User: Which surface of the target does this minibinder cover? The target is a 4,5-dioxygenase from Vibrionaceae.

Target sequence: MQLNENRQYPQNLHHHYHAHVYFDSSSAAFAQQLRESIHHQLGVEIGRFHRKKVGPHTMWSYQILFQKNNFDTVVNWLELQRKHLSILIHGVTGDDYLDHTDNAYWLGESVELDLSAFTASPKMT

Starting binder: MTDRELSERLREVMRLSQRAGDDEELREAYRAARELKRAMERNGYGERDLVRVYGQYNYYFQDFVEDLRNVDELLQ

Structure prediction before any mutation:
Amino acid sequence: MQLNENRQYPQNLHHHYHAHVYFDSSSAAFAQQLRESIHHQLGVEIGRFHRKKVGPHTMWSYQILFQKNNFDTVVNWLELQRKHLSILIHGVTGDDYLDHTDNAYWLGESVELDLSAFTASPKMT
Amino acid sequence: MTDRELSERLREVMRLSQRAGDDEELREAYRAARELKRAMERNGYGERDLVRVYGQYNYYFQDFVEDLRNVDELLQ
Repeated sequence: MQLNENRQYPQNLHHHYHAHVYFDSSSAAFAQQLRESIHHQLGVEIGRFHRKKVGPHTMWSYQILFQKNNFDTVVNWLELQRKHLSILIHGVTGDDYLDHTDNAYWLGESVELDLSAFTASPKMT
Repeated sequence: MTDRELSERLREVMRLSQRAGDDEELREAYRAARELKRAMERNGYGERDLVRVYGQYNYYFQDFVEDLRNVDELLQ
């Protein structure tokens, strides 16, 4: 089945995925509880609970790492448990810009990303 | 200290930092980062050496380097 009414449904087209759970000071307690539930119930690798903006992420967030073989399980679980939190899901293909644009899907409301984080040159050059 | 030893310590401290789930774990990561910074100073290493031994330049690495730069303030 194609996307319902032009809404892009997450598709399992890649081998590796990241998800980013977005929150702020008002939702941080729930976001932390959700992080513990993800750890205990899904057993996926989870990144730092960032109480700051990092990279392209314009809200506070943490990262989840998962794979093609558990995509459906992880995505369905996150949709059912996230309540009002926004979650970005994207493929990991080696092209960060593409991964955060064409290879990206949203659970809940999308969050504007700072894509300039992918085009900036390192100061070291 | 050798480049291999610097790389190994960097990766371990980054692992602690990038997996911290609460304030206590984050403070533990910052204490480890402070020890790394002091070891780097004693051995004449700077931030450019971290870029060289790490071998990649992504936004989580950049965030870690910023934390390392400010670690004494972060632990106050």

Model: It covers mainly the loops from target Glu45 to His57, which mix positive side chains with nonpolar patches, plus a neighbouring helix, strands and the C-terminal tail. All structures and binding outcomes here are computed, not measured.

User: The first trial pairs Q18D with Y59L. Binder Gln18 shares a backbone hydrogen bond with target Arg48. Binder Tyr59 lies against target Val54 through His57 and Phe118, hydrogen bonding to His57. Does the pair reduce affinity?

Model: Yes, predicted affinity falls sharply, leaving no reliable placement. Leucine lacks tyrosine's ring and hydroxyl, but either mutation could be responsible.

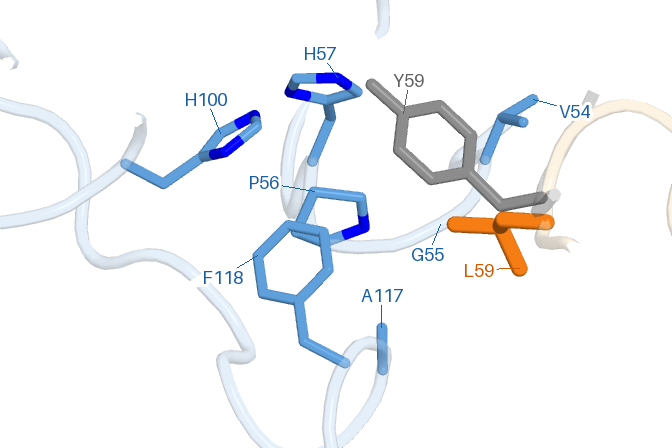
Y59L overlaid on the earlier pose near target Val54 to His57, with the old side chain gray, the new one orange and target residues blue. Here and below, any dashes link polar atoms that lie close in one sampled model; a bond that most other predictions lack is treated as absent in the text.

User: Next are R19K and D22R. Binder Arg19 forms a salt bridge with target Glu45 and a backbone hydrogen bond to Arg35, while binder Asp22 grazes target Gln32. Is this variant a poorer binder than the running best?

Model: Yes, far poorer in the model, with no dependable pose. Added positive charge may suit this arginine-bearing surface badly.

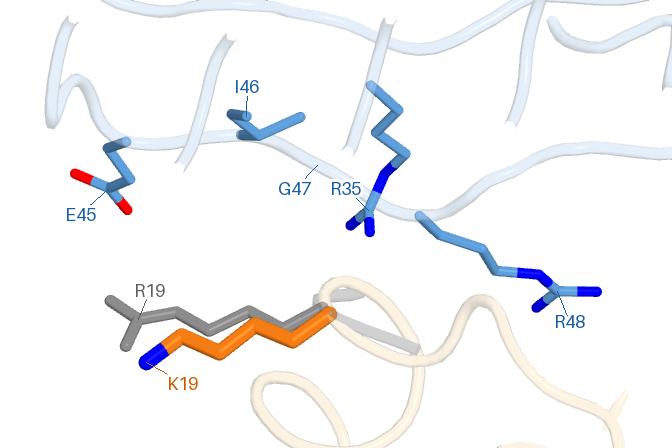
R19K overlaid on the earlier pose near target Arg35 and Glu45.

User: R19I and Y59W replace the binder's partners for target Glu45 and His57. Should I worry that they wreck binding?

Model: Yes, binding is predicted to worsen greatly, and the pose becomes uncertain. Isoleucine cannot form a salt bridge and tryptophan may be too bulky, though their effects cannot be separated.

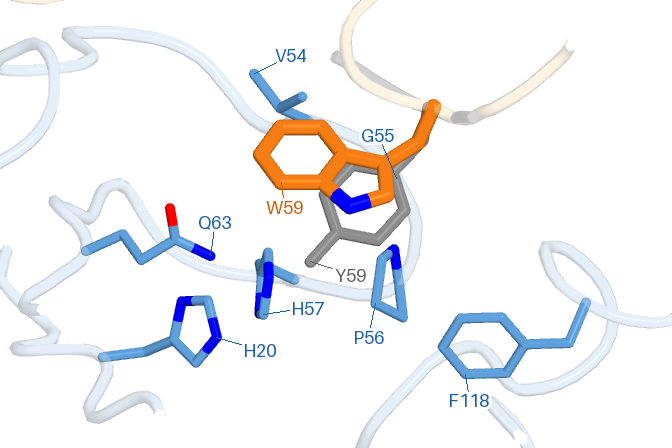
Y59W overlaid on the earlier pose near target Val54, His57 and Phe118.

User: Q18V alone changes the helix 1 residue whose backbone bonds to target Arg48. Does affinity drop?

Model: Yes, computed affinity drops steeply, without a convincing pose. Valine branches close to the backbone and may distort the helix end that makes this bond.

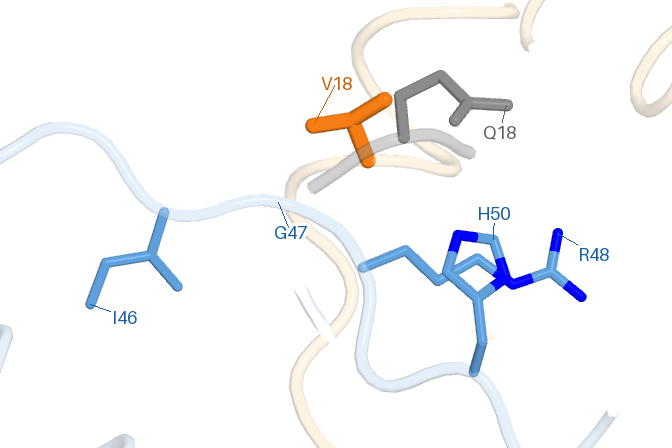
Q18V overlaid on the earlier pose near target Gly47 and Arg48.

User: Binder Tyr60, in helix 4, rests against target His50, Val54 and Gln63. Does Y60Q weaken binding?

Model: Yes, by a large predicted margin, and the binder has no clear placement. A flexible amide probably cannot cover that patch as a ring does.

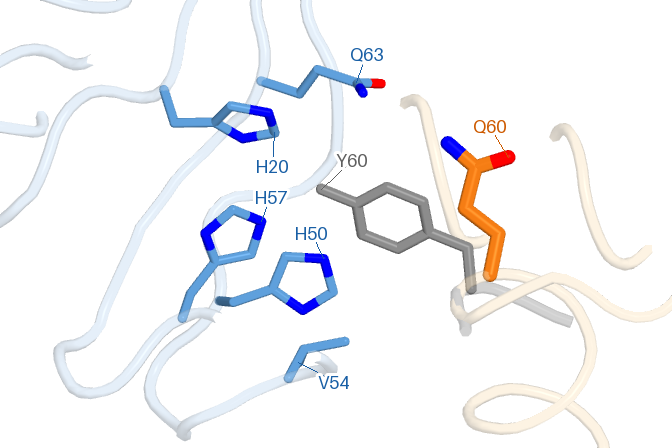
Y60Q overlaid on the earlier pose near target His50, Val54 and Gln63.

User: Now R48A with D67G. The binder's own Arg48 brushes target Met124, and its Asp67 forms salt bridges with target Arg48 and Lys52. Is this a poorer binder?

Model: Yes, it is expected to be much poorer, and its pose is unresolved. Glycine removes the charge and may loosen helix 4, though R48A could contribute.

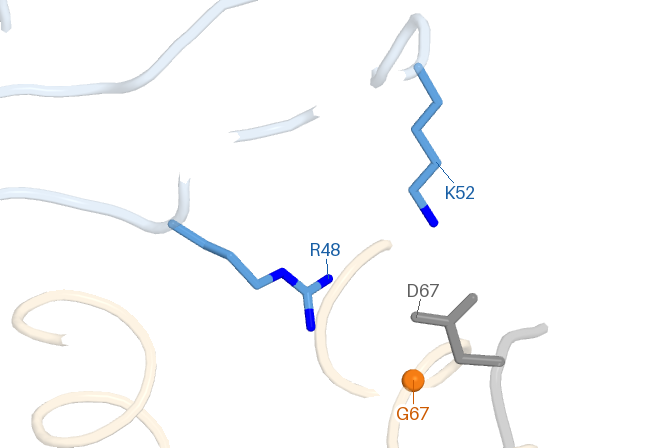
D67G beside target Arg48 and Lys52.

User: Binder Asp63 also pairs with target Arg48 and Lys52, and touches Val54. Should D63Y worry me?

Model: Yes, modelled binding deteriorates badly, with no trustworthy pose. Those positive residues likely need a compact, negative partner here.

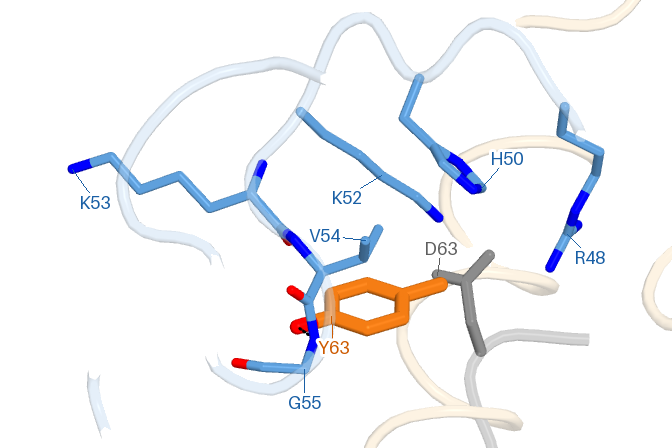
D63Y beside target Arg48, Lys52 and Val54.

User: D22N alters the binder's light contact with target Gln32, and L26E replaces a helix 2 leucine lying against target Arg48. Do they lower affinity?

Model: Yes, predicted affinity is far lower, and no pose is well supported. Arginine's flat head and hydrocarbon stem may prefer cover to another charge here, but D22N clouds that inference.

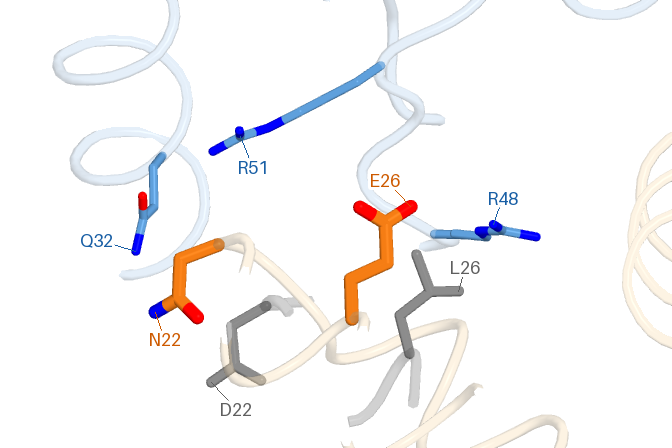
L26E and D22N near target Gln32, Arg48 and Arg51.

User: R48D reverses the binder's charge beside target Met124, and Y59F removes a hydroxyl from the ring facing target His57. Does that cost affinity?

Model: Yes, a great deal in the prediction, which gives no firm pose. Losing the His57 hydrogen bond may explain part of it.

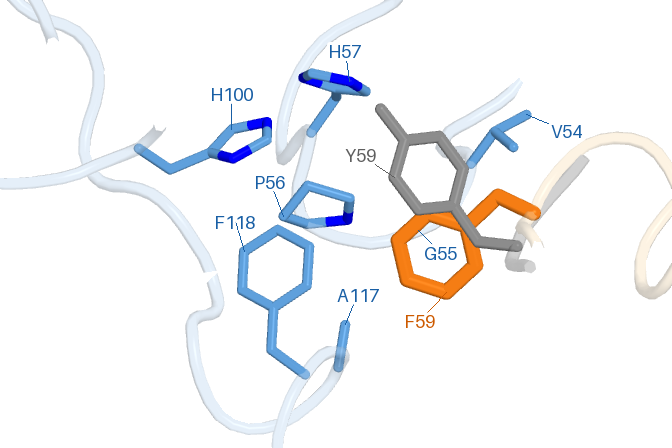
Y59F overlaid on the earlier pose near target Pro56 and His57.

User: R19Q and Y60M replace the binder's salt bridge partner for target Glu45 and its ring against target His50. Is the variant a poorer binder?

Model: Yes, it is modelled as much poorer, with its position in doubt. Losing the charge, the ring or both could account for that.

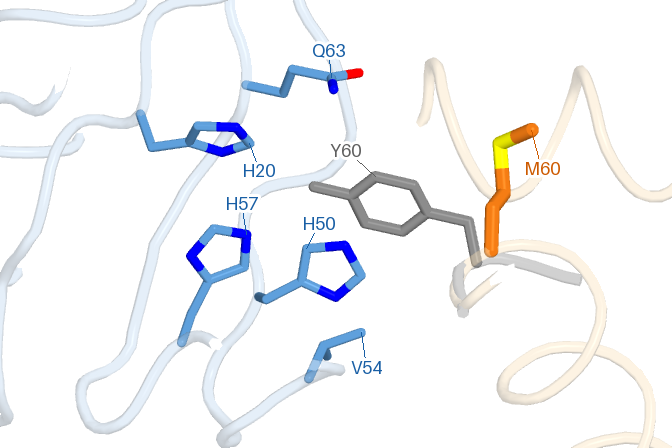
Y60M overlaid on the earlier pose near target His50, Val54 and Gln63.

User: Q18W puts a large ring where binder Gln18 offers just its backbone bond to target Arg48. Should I be worried?

Model: No, it is predicted to enhance binding, and this becomes the running best. Trp18 keeps that bond, spreads over target Glu45, Ile46, Gly47 and Leu65, and hydrogen bonds to Gln63. Glycine has no side chain, so it probably leaves a shallow space for the ring to fill.

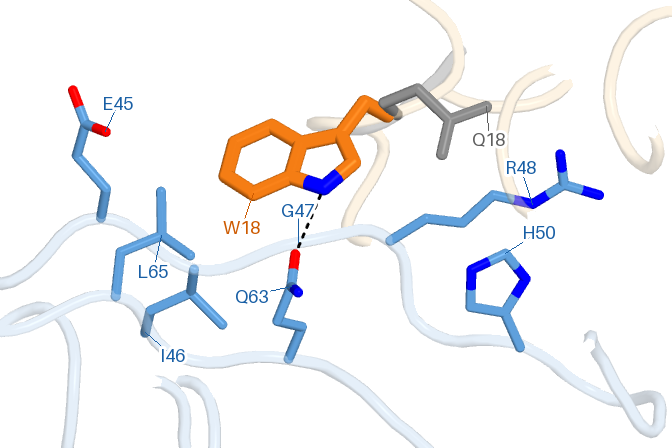
Q18W beside target Glu45 to Arg48, Gln63 and Leu65.

User: On that design come S17Y and L26Y. Binder Ser17 hydrogen bonds to target Arg48, and binder Leu26 leans on it. Do they reduce affinity?

Model: No, computed affinity rises greatly, and both are carried forward. Both rings lie against target Arg48, with Tyr17 making a backbone hydrogen bond to it and Tyr26 bonding to the backbone of target Phe49. Binder Trp18 loses contact with target Glu45 and Ile46 and trades its Gln63 hydrogen bond for packing. Aromatic faces suit arginine's flat, positive head, which may explain the joint gain.

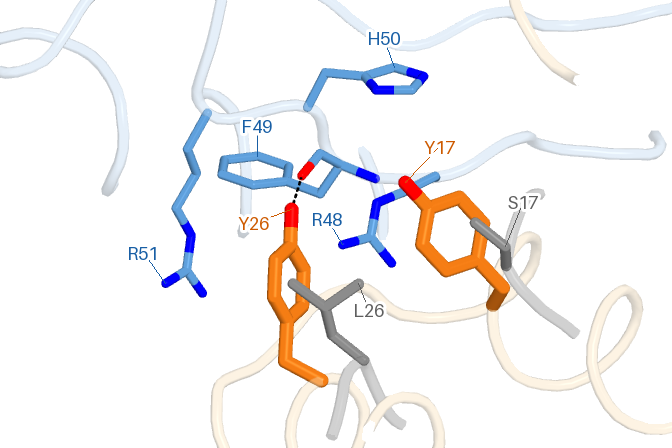
L26Y and S17Y beside target Arg48 and Phe49.

User: Next are W18F and Y26L. Binder Trp18 covers target Gly47 and Gln63, while binder Tyr26 contacts target Arg48 and Phe49. Does this weaken binding?

Model: Yes, predicted binding is much weaker. Phe18 keeps the backbone bond and touches target Glu45, Gly47 and Leu65, but not Gln63. Leu26 still meets target Arg48 but loses the Phe49 bond, and binder Tyr17 now bonds to Arg48 through its side chain. Either smaller residue could be at fault.

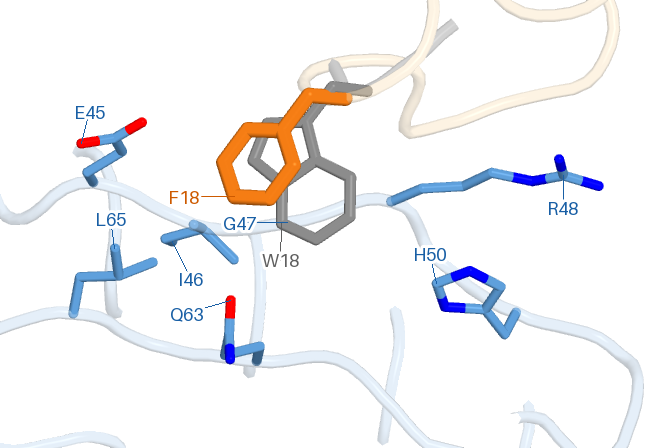
W18F beside target Glu45, Gly47, Gln63 and Leu65.

User: W18F again replaces the ring over target Gly47, now with G21N. Binder Gly21 sits in a loop, its backbone bonded to target Gln32. Is this a poorer binder than the running best?

Model: Yes, far poorer by prediction, with no settled pose. The loop may need glycine's flexibility, though W18F could also be responsible.

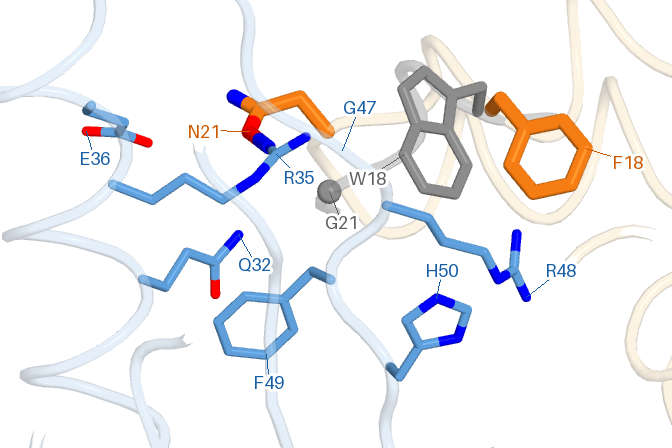
W18F and G21N near target Gln32, Arg35 and Gly47.

User: Y59F comes alone, where binder Tyr59 spans target Val54 to His57 and bonds to the histidine. Might it wreck binding?

Model: Binding is predicted to worsen plainly, though the pose survives. Phe59 still covers target Val54, Gly55 and Pro56 but loses His57, suggesting that the hydroxyl anchors the ring there.

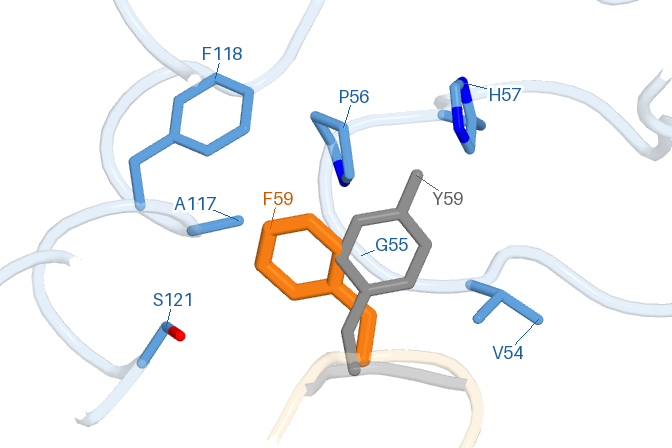
Y59F beside target Val54 to His57.

User: Does Y59L alone, at that same contact with target Val54 to His57, reduce affinity?

Model: Yes, modelled affinity falls severely, and the placement becomes unreliable. Since phenylalanine fares less badly, the flat ring seems to matter as well as the hydroxyl.

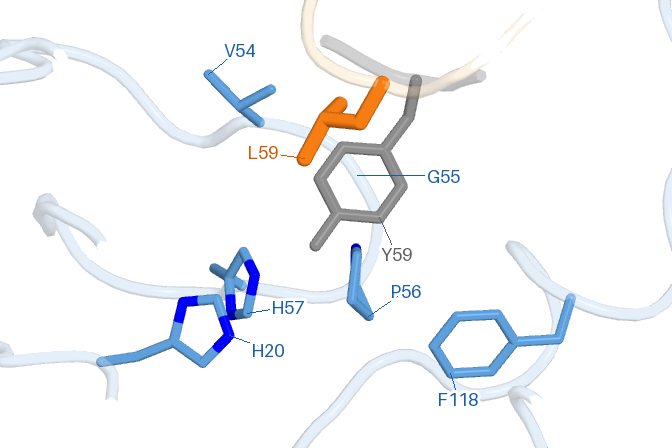
Y59L overlaid on the earlier pose near target Val54 to His57.

User: Binder Ala20, in the loop, shares a backbone hydrogen bond with target Phe49. Does A20Y lower affinity?

Model: Yes, the predicted loss is large, with no credible pose. Backbone pairing needs a close approach, which a bulky ring probably obstructs.

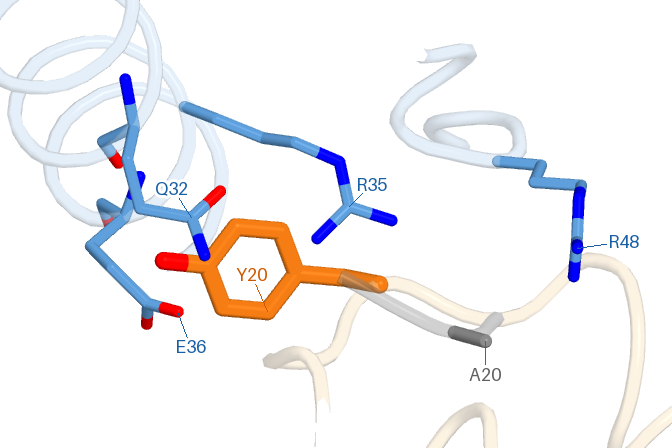
A20Y overlaid on the earlier pose near target Gln32, Arg35 and Arg48.

User: V65I and D67E both sit in helix 4. Binder Val65 has no lasting target contact, while binder Asp67 pairs with target Arg48 and Lys52. Is the variant a poorer binder?

Model: No, it is predicted to bind better, and both are kept. Glu67 retains the salt bridges, Ile65 still makes no steady contact, and binder Trp18 gains a hydrogen bond to target Glu45. Glutamate's reach or helix preference may help, but the contacts don't settle the cause.

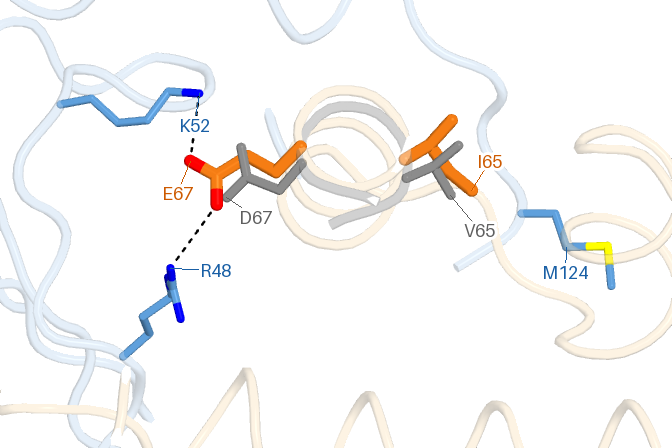
D67E and V65I, with target Arg48, Lys52 and Met124.

User: Which design is best overall, and what does this target want?

Model: That last variant, carrying S17Y, Q18W, L26Y, V65I and D67E. It has a confidently modelled interface and is predicted to bind far better than the start.

Final binder: MTDRELSERLREVMRLYWRAGDDEEYREAYRAARELKRAMERNGYGERDLVRVYGQYNYYFQDFIEELRNVDELLQ

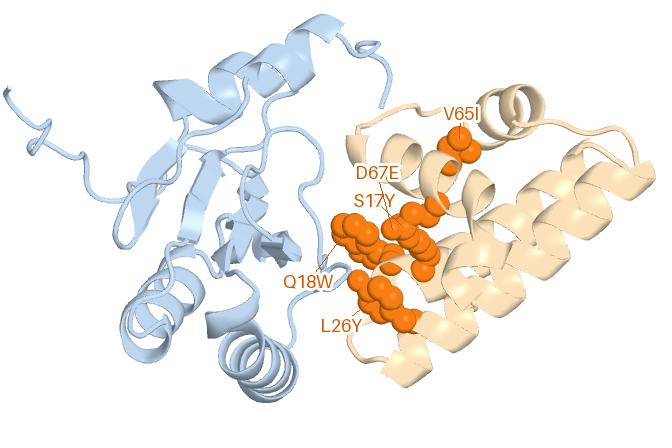
The final complex, with the target pale blue, the binder pale orange and side chains that differ from the start as orange spheres.

The predictions favor surrounding target Arg48 with binder tyrosines at 17, 26 and 30, and meeting target Arg48 and Lys52 with acids at binder 63 and 67. They favor binder Trp18 over target Gly47, Tyr59 along Val54 to His57, and Tyr60 against His50, Val54 and Gln63. Binder residues 18 to 21 supply backbone hydrogen bonds, and the best design retains Arg19, Ala20 and Gly21.

They disfavor valine at binder 18, bulk at 20, tyrosine in place of the acid at 63, and losing the hydroxyl at 59 or the ring at 59 or 60. Evidence for binder 17, 19, 21, 26 and 67 comes only from paired mutations, and Tyr30 is never varied, so those preferences are less certain.